# Minibinder design against geranylgeranylglyceryl phosphate synthase

The target is geranylgeranylglyceryl phosphate synthase from Methanospirillum hungatei JF-1.

Target sequence: MHTKWKTWAHVTKLDPDKHLTEDEIAEIATSGTDALILSGTLNITKDNMSQLRDQVKEYGLPLVVEPAGPESVIFHGIDLLYVASVMNTSDARWIVGKHRDWAMNPDIVWEKVIPEAYIVLNPNSAVGRVTGADCGISAEEVAAYASIADHYFKFPIVYIEYSGMYGNPDIVKRAGEAIDHAVLYYGGGIDSAEKAAEMAKYADTIVVGNAVYEKGVKTLLETVQAVQ

Starting binder sequence: GMTREEKIERLLELVAPEGFTREDVEAVLADDGITLEEFAEKYTVEEIERFANNFGLLFIFNLSKS

All structures and binding outcomes here are computed predictions, not assay measurements.

## Trial 1: D24→N/V28→F/E47→Q/L58→F

In binder helix 2, D24 forms a salt bridge with target R129, and V28 touches target A126. In helix 4, E47 meets target N43, and L58 lies against target P70, D101 and W102.

The predicted consequence is weakened binding, so the starting design remains the parent. The variant has no reliable pose, leaving the cause unresolved.

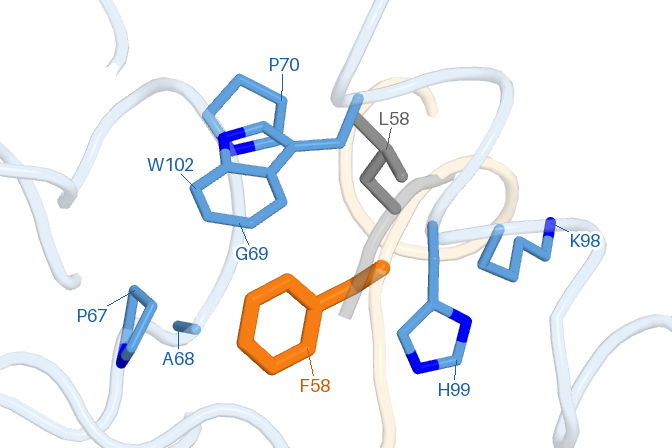
L58→F near target P70, K98 and W102, with the old side chain gray, the new one orange and target residues blue. Here and below, any dashes link polar atoms that lie close in one sampled model; the text counts only contacts that most of the models share.

## Trial 2: F20→Q/V28→Q/F59→I/N62→Q

Binder loop residue F20 contacts target W94 and V130, V28 touches target A126, and F59 in helix 4 meets target V83, H99 and W102. N62, in the binder's tail, hydrogen-bonds to target S39 and T41.

Predicted affinity decreases relative to the parent, which stays. Q20 loses target V130, Q28 adds target T41, I59 moves to target W94 and V130, and Q62 adds target G40. Binder D32 loses its salt bridge to target K18. That loss, or placing amides against hydrophobic surface, may be responsible.

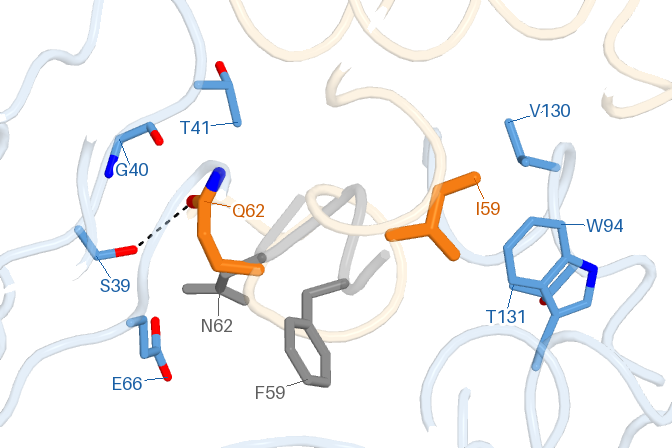
N62→Q and F59→I with target S39, G40, W94 and V130.

## Trial 3: E23→W/L58→W

Binder E23, in helix 2, only grazes target R129, while L58 contacts target P70, D101 and W102.

Given both tryptophans, the binder will likely bind about the same, and neither is kept. W23 rests on target R129. W58 shifts to target T41 and A68, while the binder loses some packing on target L42. Gains and losses may cancel.

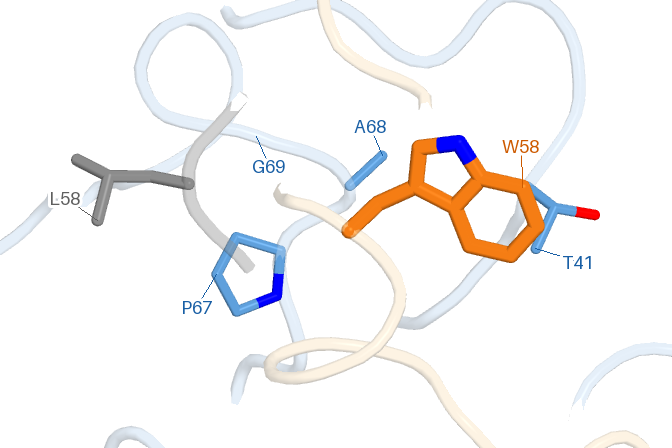
L58→W beside target T41 and A68, with the old binder overlaid on the new pose.

## Trial 4: A27→L/D31→E/L57→W/L58→M

In binder helix 2, A27 scarcely reaches target A126 and R129, and D31 hydrogen-bonds to the target A126 backbone. The backbone of binder L57 bonds to target K98, and L58 touches target P70, D101 and W102.

The predicted consequence is greatly strengthened binding, and this variant becomes the parent. L27 covers target A126 and R129, and E31 adds target S125. W57 spreads across target G69, P70, K98, D101 and W102, while M58 meets target V83 and W102. Greater surface burial probably helps, though no single edit can be credited.

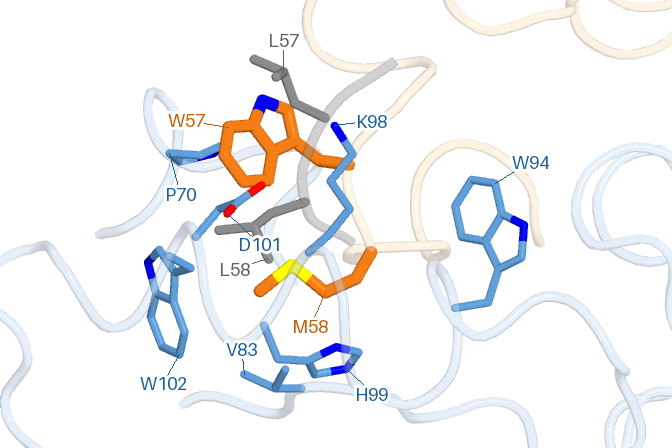
L58→M and L57→W near target P70, V83 and W102, with the old binder overlaid on the new pose.

## Trial 5: E18→D/E31→S/I34→L/N54→T

Binder E18, in helix 1, forms salt bridges with target R93 and K98. E31 contacts target S125 and A126, loop residue I34 brushes target L42, and N54 in helix 4 touches target A68.

Computed affinity roughly matches the parent's, and the edits are dropped. D18 loses both salt bridges, S31 has no lasting contact, L34 remains marginal, and T54 meets target G69 and E71. Both binder glutamates therefore seem dispensable in this combination.

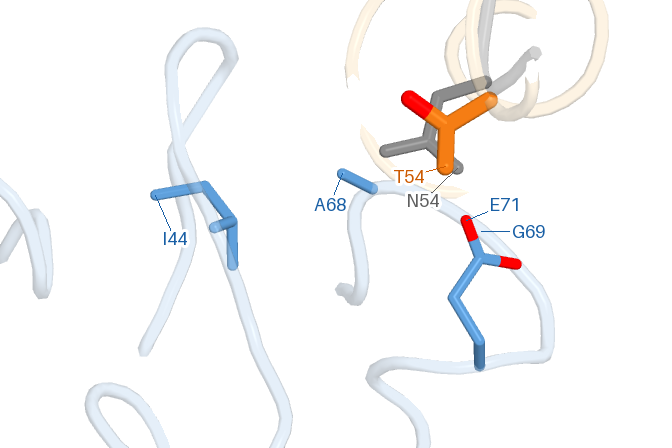
N54→T with target A68, G69 and E71.

## Trial 6: W57→N/F59→I

Binder W57 covers the target patch around P70 and W102, whereas F59 only skims target A68.

With these edits, the binder will likely bind no differently, so the parent stays. N57 retains only target P70, but I59 gains target W94 and V130. The new hydrophobic packing may offset the lost ring.

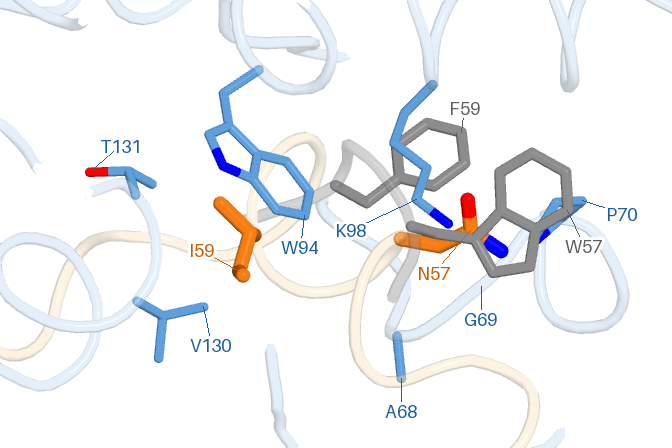
W57→N and F59→I with target P70, W94 and V130.

## Trial 7: R50→A/N62→G

Binder R50, in helix 4, leans on target T45. N62 touches target A68 and bonds through its backbone to target T41.

The modelled consequence is strengthened binding, and both edits carry forward. A50 makes no consistent contact, while G62 forms a backbone hydrogen bond with target P67, and binder M58 gains target A68. Glycine's flexibility may help the tail settle, although its effect is not separated from removing the arginine.

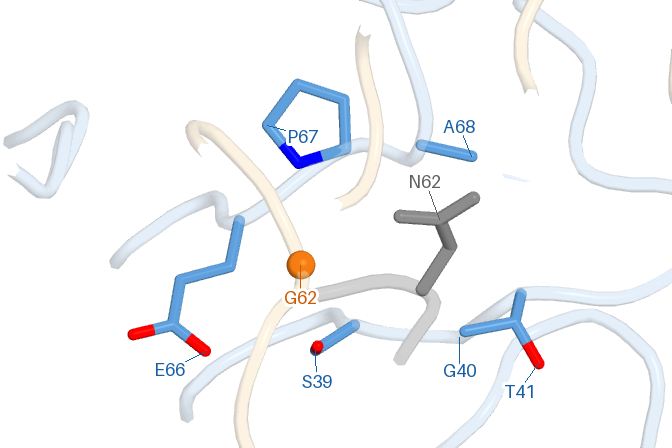
N62→G with target T41, P67 and A68.

## Trial 8: D32→Y/F39→L/W57→G/S64→V

Binder D32, in helix 2, pairs with target K18 and contacts target T41 and L42. F39 in helix 3 grazes target L42, and W57 covers the target's P70 patch. Tail residue S64 hydrogen-bonds to target K13, Y159 and E161.

Predicted affinity falls far below the parent's, and the edits are discarded. No dependable pose emerges. Removing a charge, a large ring and a hydrogen-bonding hydroxyl together plausibly costs too much.

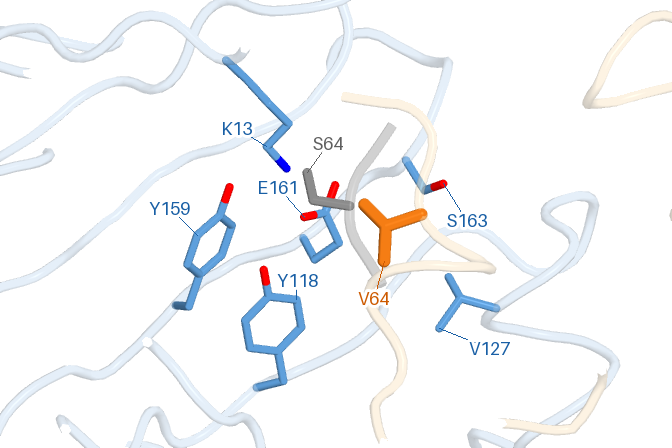
S64→V near target K13, Y159 and E161.

## Trial 9: N54→Y/K65→Q

Binder N54 touches target A68, and tail residue K65 hydrogen-bonds to target T41 and, through its backbone, target N210.

Given these edits, the binder will likely bind slightly better, and it becomes the parent. Y54 lies against target I44 and A68 and bonds to the target backbone at T41, N43 and I44. Q65 keeps the lysine's hydrogen bonds and adds a backbone bond to target G164. Tyrosine's reach or the extra tail bond could explain the small gain.

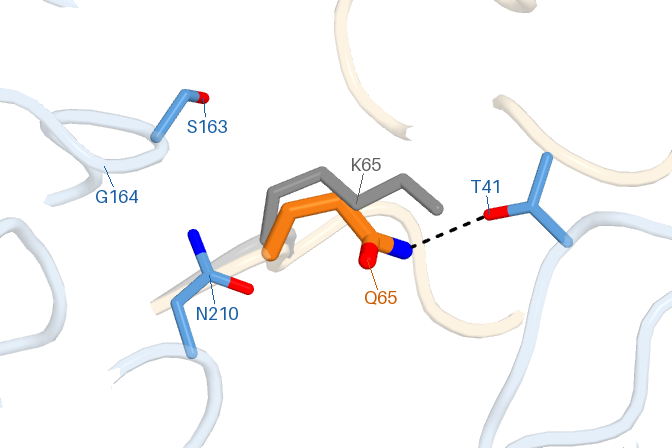
K65→Q with target T41, G164 and N210.

## Trial 10: D24→N/D32→E/Y54→N/Q65→R

Binder D24 touches target V130, and D32 pairs with target K18. Y54 bonds to the target loop around N43, and Q65 to target T41, G164 and N210.

The predicted consequence is preserved binding, and the parent stays. N24 and E32 keep those contacts, while N54 bonds only to target I44. R65 gains a salt bridge with target D15 but sits near the like charge of target K18. These changes may balance.

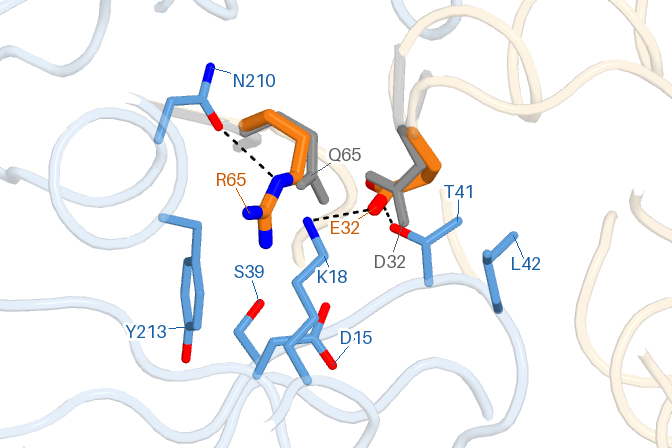
Q65→R and D32→E with target D15, K18, T41 and N210.

## Trial 11: E31→D/D32→Q

Binder E31 contacts target S125 and A126. D32 touches target L42 and pairs with target K18, close to target D15.

Modelled affinity drops sharply relative to the parent, which is retained. The pose shifts, D31 loses target S125, and Q32 bonds to target T41 without a salt bridge. Since position 31 tolerated serine and position 32 glutamate, the missing charge at 32 is the likelier cause.

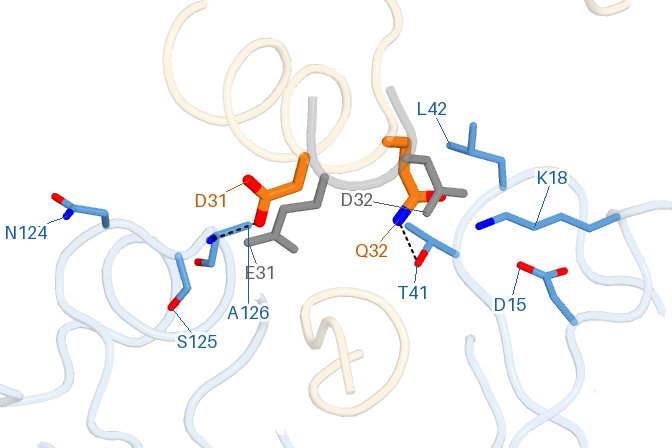
D32→Q and E31→D with target K18, T41, S125 and A126.

## Trial 12: W57→E/Q65→T

Binder W57 spans target G69, P70, K98, D101 and W102, and Q65 bonds to target T41, G164 and N210.

With this pair, the binder will likely bind far worse, so the parent stays. The pose moves and E57 hardly reaches the patch. T65 bonds to target S163 and N210 but loses target T41 and G164. A carboxylate may suit the surface near target D101 and W102 poorly, though threonine could share the blame.

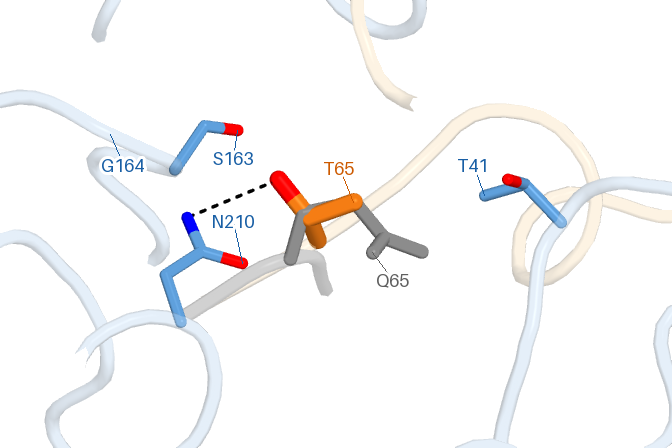
Q65→T with target T41, S163, G164 and N210.

## Trial 13: D24→N/L63→F/Q65→T/S66→N

Binder D24 touches target V130. In the tail, L63 meets target V127, Q65 bonds to target T41, G164 and N210, and S66 bonds to target Y159 and G189.

The computed consequence is weakened binding, and nothing is kept. N24 holds its contact, F63 moves to target T41 and A126, and T65 largely disengages. N66 adds bonds to target K13, E161 and N210. Bulkier or branched side chains may disturb the tail's fit despite the added bonds.

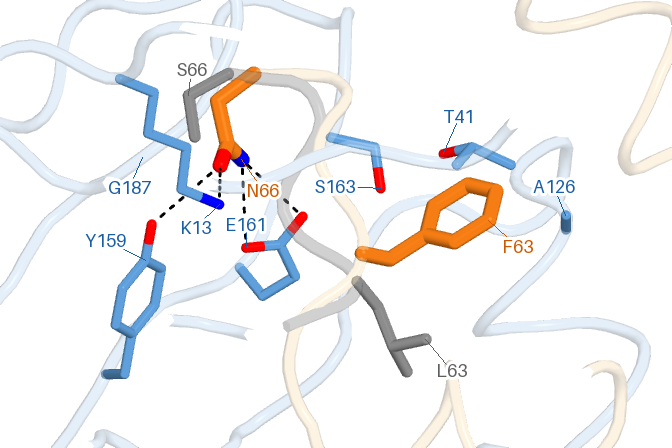
S66→N and L63→F with target K13, T41, A126 and E161.

## Trial 14: Y54→W/M58→H

Binder Y54 bonds to the target backbone at T41, N43 and I44. M58 rests on target T41 and A68, sharing a backbone bond with the latter.

Predicted affinity decreases steeply, and the parent stands. W54 spreads along target A68 to S72 but bonds only to target I44. H58 bonds to target T41 and loses target A68, while binder I60 loses target W94. The wider ring apparently cannot compensate for those losses.

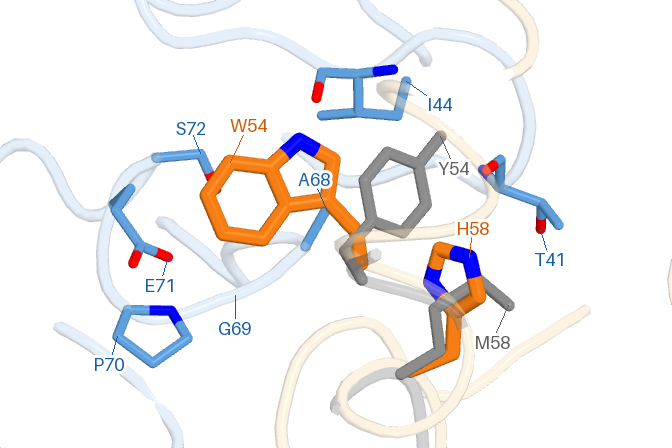
Y54→W and M58→H with target T41, I44, A68 and E71.

## Trial 15: M58→F/F59→L

Binder M58 contacts target T41 and A68, while F59 nestles among target W94, A126, V127 and V130.

Given these edits, the binder will likely bind much worse, and the parent stays. F58 keeps methionine's contacts, and L59 trades target A126 for T131. Binder F61 loses target P70, and S66 its bond to target G189. These modest changes do not explain so large a drop.

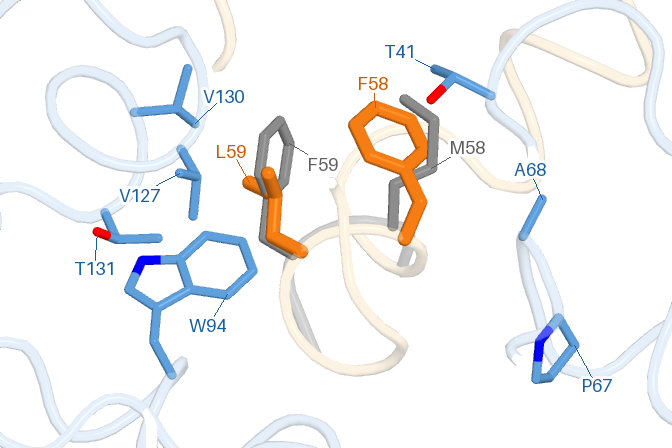
F59→L and M58→F with target T41, A68, W94 and V130.

## The resulting design and what the target wants

The best design comes from trial 9 and carries A27→L/D31→E/R50→A/N54→Y/L57→W/L58→M/N62→G/K65→Q. It is predicted to bind far better than the start, with a confidently modelled interface.

Final binder sequence: GMTREEKIERLLELVAPEGFTREDVELVLAEDGITLEEFAEKYTVEEIEAFANYFGWMFIFGLSQS

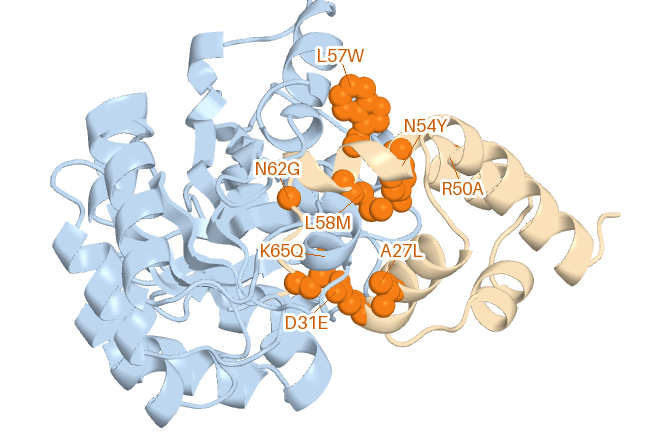
The final complex, with the target pale blue, the binder pale orange and changed side chains as orange spheres.

The predictions favor a hydrophobic end to binder helix 4. W57 and F61 cover target P70 and W102, M58 meets target A68, and F59 and I60 join binder F20 around target W94. Binder L27 extends the packing to target A126 and R129.

Among polar contacts, they favor an acid at binder position 32 facing target K18. The preferred tail has glycine at 62, a long polar side chain at 65, and serines at 64 and 66 facing target K13, E161 and Y159. Tyrosine at binder position 54 appears to offer a small benefit at most.

They argue against neutralizing binder position 32, or placing glycine or glutamate at 57, phenylalanine or histidine at 58, tryptophan at 54 or threonine at 65. Each caution comes from combined edits, and bulk alone does not explain position 58, where tryptophan is tolerated in the starting background.